Reshaping a minibinder for a Brachionus cystatin-domain protein

The target, a cystatin domain-containing protein from Brachionus: MMTCGGLGQAQPVNEDIHDLVKQVKSQLATHAPGHENQDLEPISFRSQIVNGVNYFIKCKSGDQHVHLKVHKPLPHTQEGPTLTGVQTGKSDQDEVAFF

The starting binder, 87 residues long: SEERLEIMREVGQQLLEFFQETKDEGYSDEERADFAVWVMVFQFGEEDKDEWLDILEEVFERLGMDVDRRMLERAFRRVMRRKRRRR

Structure prediction before any mutation:
């Protein structure tokens, strides 16, 4: 069996995902210059349980889409989330995937 | 909805696998409860609390860990207290 598109189910965003994107928005300047000045509209996300959680978040940014990888560390560490990756040049038809 | 409940079960399965993989890493049962509840609150909120608490009870029962509903309820109160303080 091929694992093509083995993306599993994306989740609808909530207020906490919106807040997460706001928290890491300034970090976009080094990953995707120009997008840090756009209003980002989170659309969907997927999660991966690691030491903490990796959130893979599909966002509309102007007339493009970007996918963010945000690591939210374990709660007892009291550390803030980190933008660890960005995929740019995405379309509305691209589903968020692990990267 | 059924789709939302299915997603909650998928997250529960990820938590089960994480706790199996980290079984020997010295986490207390309370730390596991806090993390599991923290994930569920972040992703689903408190409106579905009864549904995801049921899922978490099953997860810890399957793991053979000494985490019951009362402990999960206490973890929920701790998580909500921390969330409210950040406001």
């Amino acid at each position: 069996m091929m694992t093509c598109g083995g993306l599993g189910q994306a989740q609808p965003v909530n207020e906490d995902i919106h807040d997460l994107v706001k928290q890491v928005k300034s970090q976009l300047a080094t990953h995707a210059p120009g997008h840090e000045n756009q209003d980002l509209e989170p659309i969907s996300f997927r999660s991966q349980i690691v030491n903490g959680v990796n959130y893979f978040i599909k966002c509309k940014s102007g007339d493009q889409h970007v996918h963010l990888k945000v690591h939210k560390p374990l709660p007892h560490t009291q550390e803030g989330p980190t933008l660890t990756g960005v995929q740019t040049g995405k379309s509305d038809q691209d589903e968020v995937a692990f990267f | 909805s059924e789709e939302r409940l299915e997603i909650m079960r998928e997250v529960g399965q990820q938590l089960l696998e994480f706790f199996q993989e980290t079984k020997d890493e010295g986490y207390s049962d309370e730390e596991r409860a806090d993390f599991a509840v923290w994930v569920m609150v972040f992703q689903f909120g408190e409106e579905d609390k009864d549904e995801w608490l049921d899922i978490l009870e099953e997860v810890f029962e399957r793991l053979g860990m000494d985490v019951d509903r009362r402990m999960l309820e206490r973890a929920f109160r701790r998580v909500m207290r921390r969330k409210r303080r950040r406001r």

The target's site spans a loop near its N-terminus (Gly6 to Gln11), a helix bearing Asp16, Ile17 and Leu20, strands bearing Ile49, Val53, Tyr55 and Lys72, and the stretch from Leu74 to His76. The binder meets it mainly with helices 1 and 2.

All structures and effects here come from computation, and none has been measured. Each step makes its swaps in the parent, the best design so far.

1. Are E3R and E31Q predicted to be good or bad for binding? Neither glutamate, on binder helices 1 and 2 respectively, has a steady target contact. Result: Good, by a large margin, and this becomes the parent. Arg3 hydrogen-bonds to target Gln9, while Gln31 grazes target His76. The new bond and the removal of two negative charges may both help, but the credit cannot be divided.

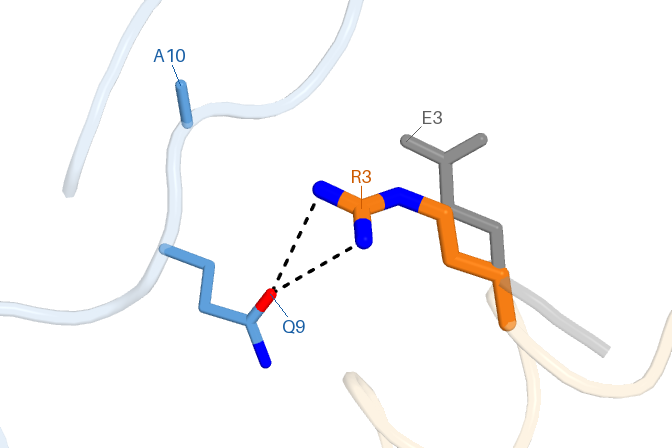
E3R beside target Gln9 and Ala10, with the old side chain gray, the new one orange and target residues blue. Throughout, dashed lines are the polar contacts of just the one model drawn; only those that persist from model to model count as bonds in the text.

2. Is the predicted effect of F18R and F42H positive, negative or null? Phe18, on helix 1, rests on target Ile49, Val50 and Asn51; Phe42, on helix 2, nestles against target Asp16, Ile17, Leu20, Tyr55 and Lys72. Result: Strongly negative. Arg18 hydrogen-bonds to the Val50 backbone, but His42 packs only against Asp16. The smaller, more polar ring probably leaves a largely hydrophobic patch uncovered.

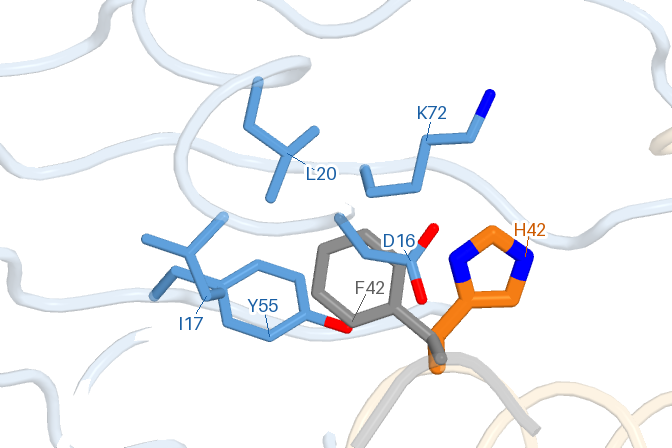
F42H with target Asp16, Ile17, Leu20, Tyr55 and Lys72.

3. Is the modelled binder improved by R3P, I7T, Q14F and F42M? Arg3 bonds to target Gln9, Ile7 touches target Gln11, Gln14 meets target Gly6 and Ile49, and Phe42 covers its patch. Result: It appears not; predicted binding worsens sharply. No reliable complex emerges, so there are no contacts to read. Proline cannot replace arginine's hydrogen bond, but any of the swaps could be responsible.

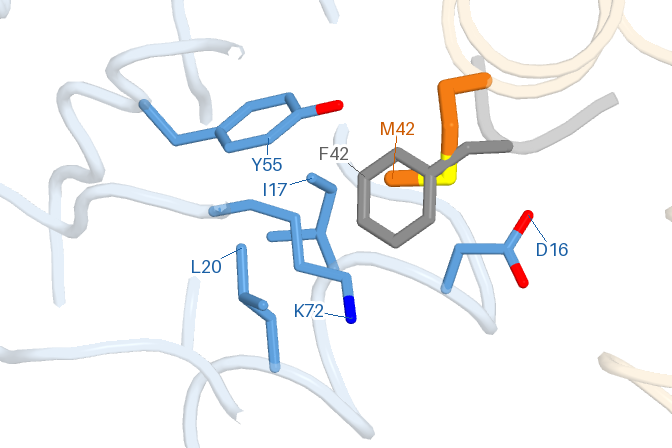
F42M with target Asp16, Ile17, Leu20, Tyr55 and Lys72.

4. Good or bad for predicted binding: F35Y and Q43M? On helix 2, Phe35 lies against target Ile49, Gly52, Val53, Leu74 and Pro75, and Gln43 hydrogen-bonds to target Gln11, Ser47 and Tyr55. Result: Very bad. Tyr35 bonds to the backbone of Val50 and Gly52 but loses Val53 and Pro75. Met43 trades side-chain hydrogen bonds for packing. The hydroxyl may pull the ring out of place, though the swaps are not separated.

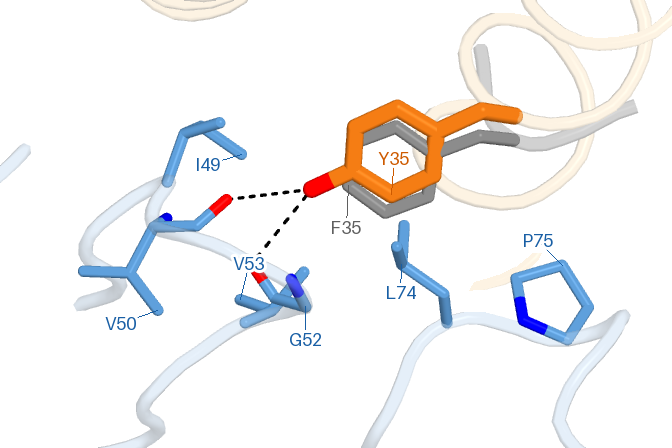
F35Y with target Ile49, Val50, Gly52, Val53, Leu74 and Pro75.

5. What effect are Y27L and I55V expected to have on affinity? Tyr27, in a binder loop, hydrogen-bonds to target Asn51 and leans on Leu74 and His76; Ile55, on helix 3, has no steady target contact. Result: Positive, giving a new parent. Leu27 only brushes the target and Val55 stays clear, while binder Phe18 gains target Leu74. A smaller residue 27 may let Phe18 settle in, but the contacts leave the gain largely unexplained.

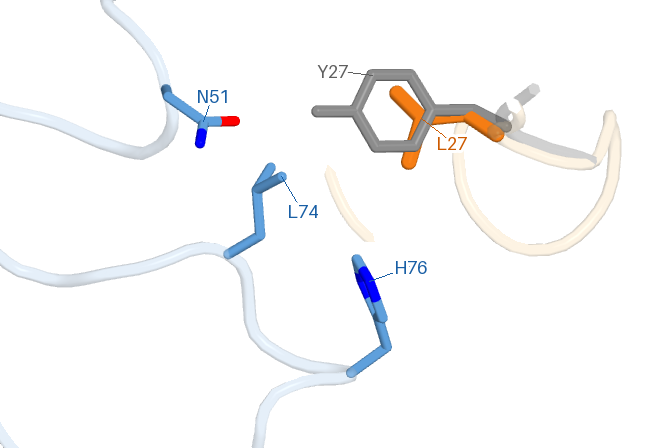
Y27L with target Asn51, Leu74 and His76.

6. Do F35Y, F42Y, Q43F and F44W improve the modelled binder? Phe35 and Phe42 cover their hydrophobic patches, Gln43 meets target Phe45, Ser47 and Tyr55, and Phe44 skims target Gln11. Result: It appears not; predicted binding is far worse. The binder cannot be placed with confidence. Every swap adds bulk to helix 2, which may crowd the interface.

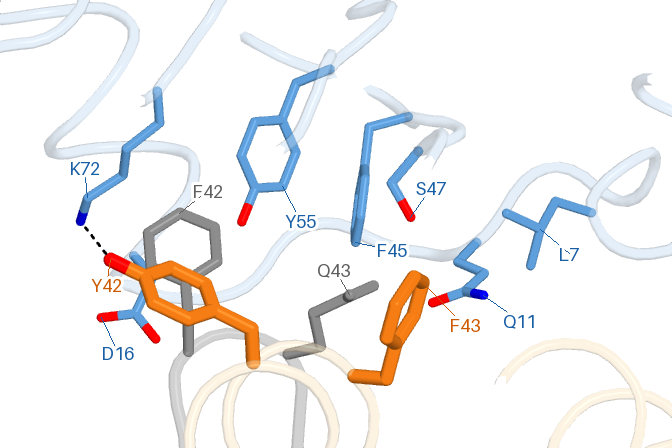
F42Y and Q43F with target Leu7, Gln11, Asp16, Phe45, Ser47, Tyr55 and Lys72.

7. Are E10Q and L15I good or bad for computed binding? On helix 1, Glu10 touches target Gly8 and hydrogen-bonds to the Gln9 backbone, while Leu15 rests on target Ile49. Result: Bad. Ile15 keeps its contact, but Gln10 loses the bond and hardly reaches the loop. A neutral amide is a weaker acceptor than a carboxylate, which may explain the decline.

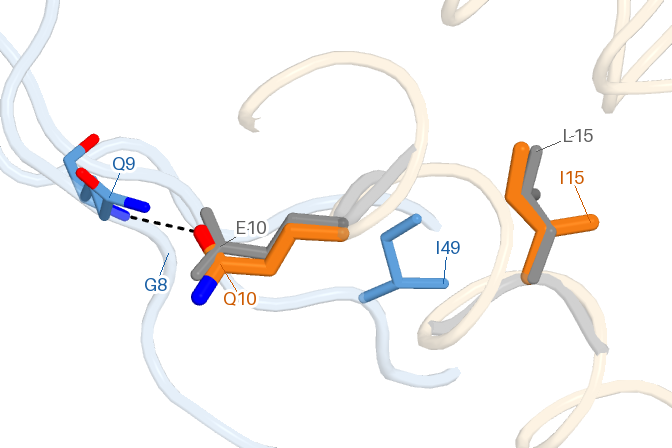
E10Q and L15I with target Gly8, Gln9 and Ile49.

8. Is the predicted effect of F35L and W38Y positive, negative or null? Phe35 spans the patch between target Ile49 and Pro75, and Trp38, a helical turn away, lies on target Lys72 and Pro75. Result: Strongly negative. Tyr38 preserves those contacts, whereas Leu35 retains only Leu74, and binder Phe18 slips off that residue. Leucine seems too small to replace the broad ring.

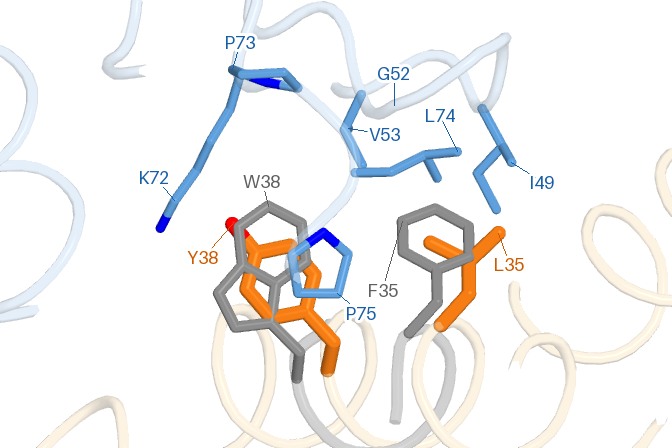
F35L and W38Y with target Ile49, Gly52, Val53, Lys72, Pro73, Leu74 and Pro75.

9. Is the modelled binder improved by I7L, E10Q, V39I and F42S? Ile7 and Glu10 hold the target's N-terminal loop, Val39 grazes target Ile49 and Val53, and Phe42 sits against target Ile17 and Leu20. Result: It appears not; predicted binding falls steeply. No trustworthy arrangement is found. Replacing Phe42 with tiny, polar serine is a plausible cause, though it is not isolated.

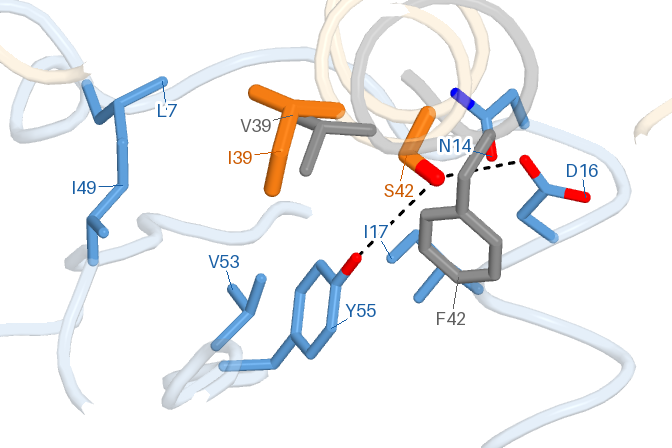
F42S and V39I with target Leu7, Asn14, Asp16, Ile17, Ile49, Val53 and Tyr55.

10. Good or bad for predicted binding: I7A, L15Y, F35W and F42V? Ile7 touches target Gln9 and Gln11, Leu15 touches target Ile49, and the phenylalanines occupy their patches. Result: Very bad. Tyr15 keeps Ile49, and Trp35 spreads onto Val50 and Asn51 but leaves Val53. Ala7 scarcely reaches the target, and Val42 loses Ile17, Leu20 and Lys72. The larger rings apparently cannot offset the packing lost elsewhere.

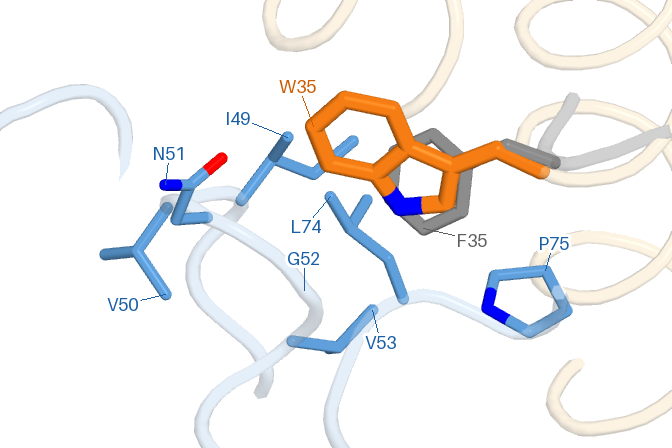
F35W with target Ile49, Val50, Asn51, Gly52, Val53, Leu74 and Pro75.

11. What effect should E10R, Q14R, F42I and F44L have on affinity? Glu10 and Gln14 bond to the backbone of the target's N-terminal loop, Phe42 covers its patch, and Phe44 skims target Gln11. Result: Strongly negative, in the prediction. The complex is too uncertain to inspect. Arginine cannot accept hydrogen bonds as Glu10 can, and isoleucine lacks Phe42's reach; either could matter.

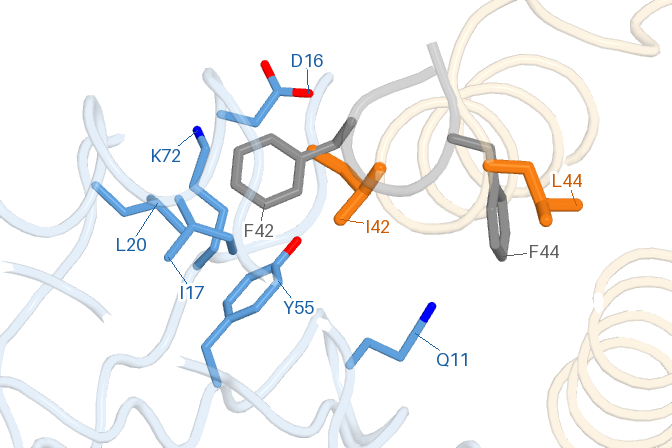
F42I and F44L with target Gln11, Asp16, Ile17, Leu20, Tyr55 and Lys72.

12. Do I7M and L15V improve the modelled binder? Ile7 rests on target Gln9 and Gln11, and Leu15 on target Ile49. Result: It appears not; predicted binding is much worse. Met7 keeps only Gln11, and the shorter Val15 hardly meets Ile49. Both swaps remain hydrophobic, suggesting that shape and reach matter along helix 1.

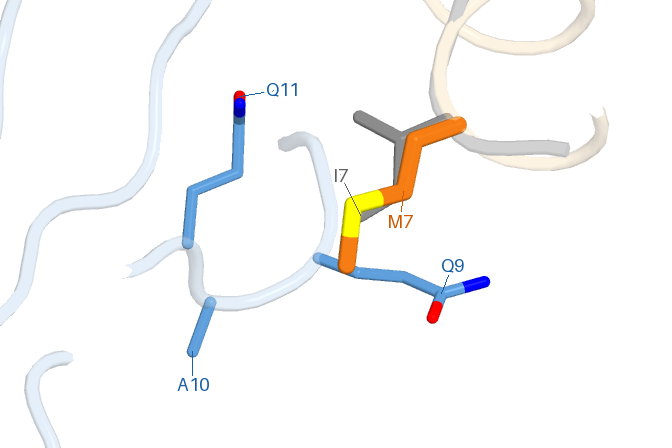
I7M with target Gln9, Ala10 and Gln11.

13. Are I7L, Q31I, W38E and Q43M predicted to be good or bad for binding? Ile7 meets target Gln9 and Gln11, Gln31 target His76, Trp38 target Lys72 and Pro75, and Gln43 target Phe45, Ser47 and Tyr55. Result: Very bad. Ile31 keeps His76 and Glu38 forms a salt bridge with Lys72, but residues 7 and 43 shift toward target Leu7. Binder Glu10 loses its hydrogen bond, Gln14 loses Ile49, and Phe42 loses Lys72. These scattered losses probably outweigh the bridge.

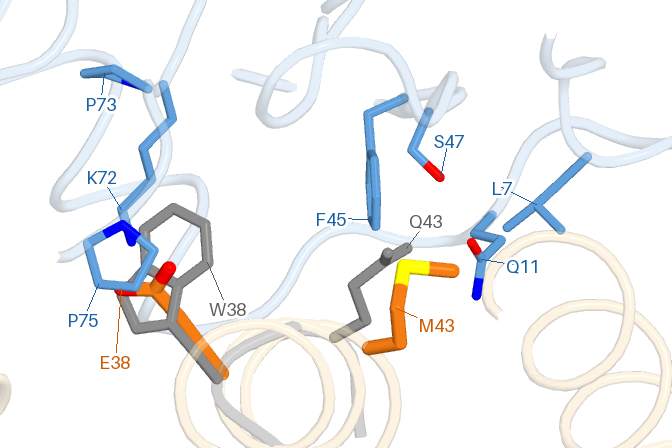
Q43M and W38E with target Leu7, Gln11, Phe45, Ser47, Lys72, Pro73 and Pro75.

14. Is the predicted effect of W38E and Q43M alone positive, negative or null? Trp38 covers target Lys72 and Pro75, while Gln43 bonds to target Ser47 and, through its backbone, Asn14. Result: Negative, though less so than in step 13. Glu38 touches Pro75 without bridging to Lys72, and Met43 holds only Ser47. Binder Glu10 and Phe42 suffer the same losses as before, so the pair seems to give up contacts for little return.

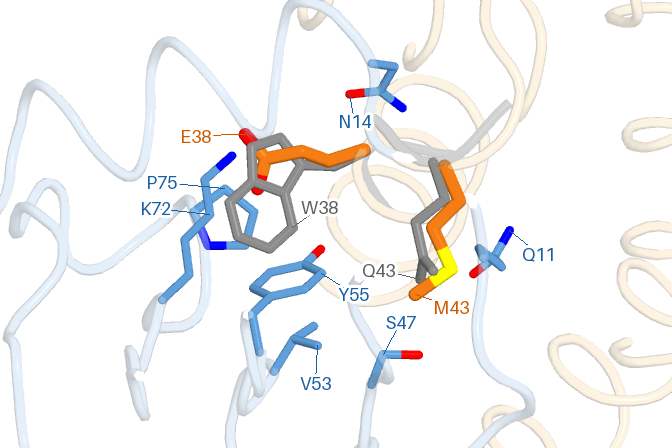
Q43M and W38E with target Gln11, Asn14, Ser47, Val53, Tyr55, Lys72 and Pro75.

15. Is the modelled binder improved by F35Y and R87K? Phe35 sits on the patch that includes target Val53, and C-terminal Arg87 grazes target Glu15. Result: It appears not; predicted binding drops sharply. Lys87 has no steady contact. As in step 4, Tyr35 gains backbone bonds but loses Val53; binder Phe18 and Gln31 also lose Leu74 and His76. With so mild a companion swap, the added hydroxyl is the likelier cause.

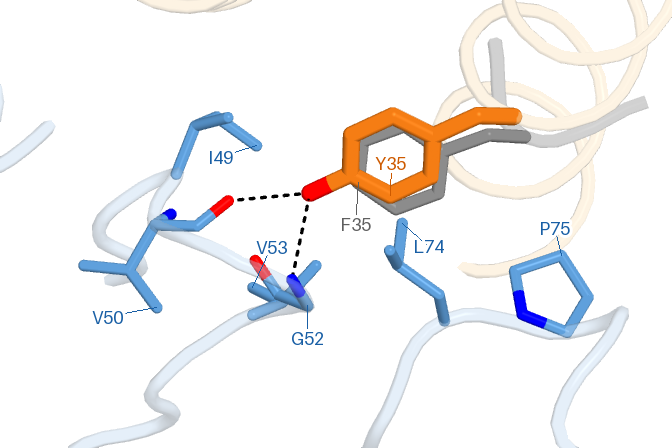
F35Y with target Ile49, Val50, Gly52, Val53, Leu74 and Pro75.

16. Good or bad for predicted binding: W38D, V39T, Q43M and A75V? Trp38 lies on target Lys72 and Pro75, Val39 grazes target Ile49 and Val53, and Gln43 meets target Phe45, Ser47 and Tyr55. Ala75, on helix 4, has no steady target contact. Result: Good, and these swaps are kept. Asp38 bridges to Lys72 while retaining Pro75, and Met43 packs against Ser47 and Tyr55, keeping the backbone bond to Asn14. Thr39 and Val75 add no contacts. Aspartate may fit better than the longer glutamate, since Phe42 now keeps Lys72, but no swap is tested alone.

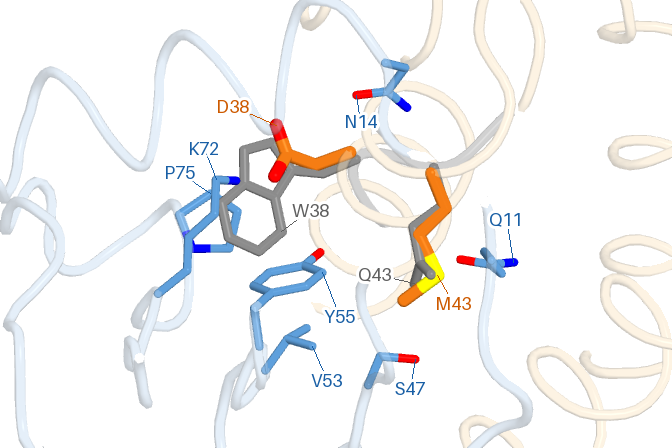
Q43M and W38D with target Gln11, Asn14, Ser47, Val53, Tyr55, Lys72 and Pro75.

The best design comes from step 16 and carries E3R, Y27L, E31Q, W38D, V39T, Q43M, I55V and A75V. Its interface is modelled with confidence, and it is predicted to bind far better than the start.

Its sequence: SERRLEIMREVGQQLLEFFQETKDEGLSDEQRADFAVDTMVFMFGEEDKDEWLDVLEEVFERLGMDVDRRMLERVFRRVMRRKRRRR

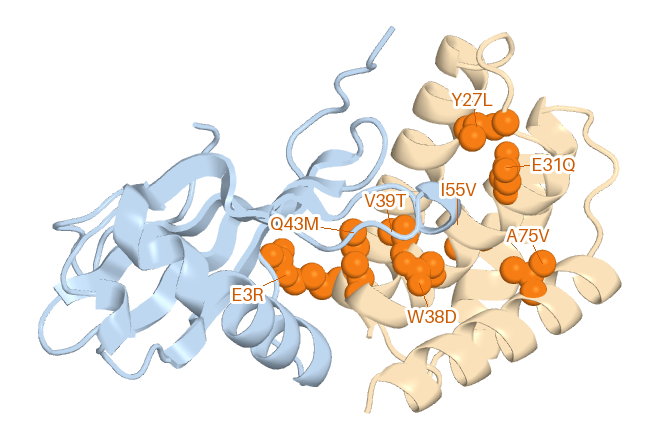
The whole final complex, with the target pale blue, the binder pale orange and side chains that differ from the start as orange spheres.

For this target, the predictions favor two phenylalanines on binder helix 2: Phe35 over target Ile49, Val53 and Leu74, and Phe42 against target Ile17, Leu20 and Tyr55. Every design replacing either fares far worse, though always with other swaps present. On helix 1, they favor Arg3 and Glu10 for hydrogen bonds to the target's N-terminal loop, Ile7 to pack against it, and Gln14, Leu15 and Phe18 around target Ile49.

Nearby, the favored design puts neutral Gln31 against target His76, a short acid at 38 facing Lys72, and binder Lys83 and Arg87 opposite target Asp16 and Glu15. Met43 has support only in the combination from step 16. The changes to avoid are a hydroxyl at 35, smaller or polar side chains at 42, glutamate at 38 paired with Met43, and new polar bonds gained at the expense of hydrophobic packing.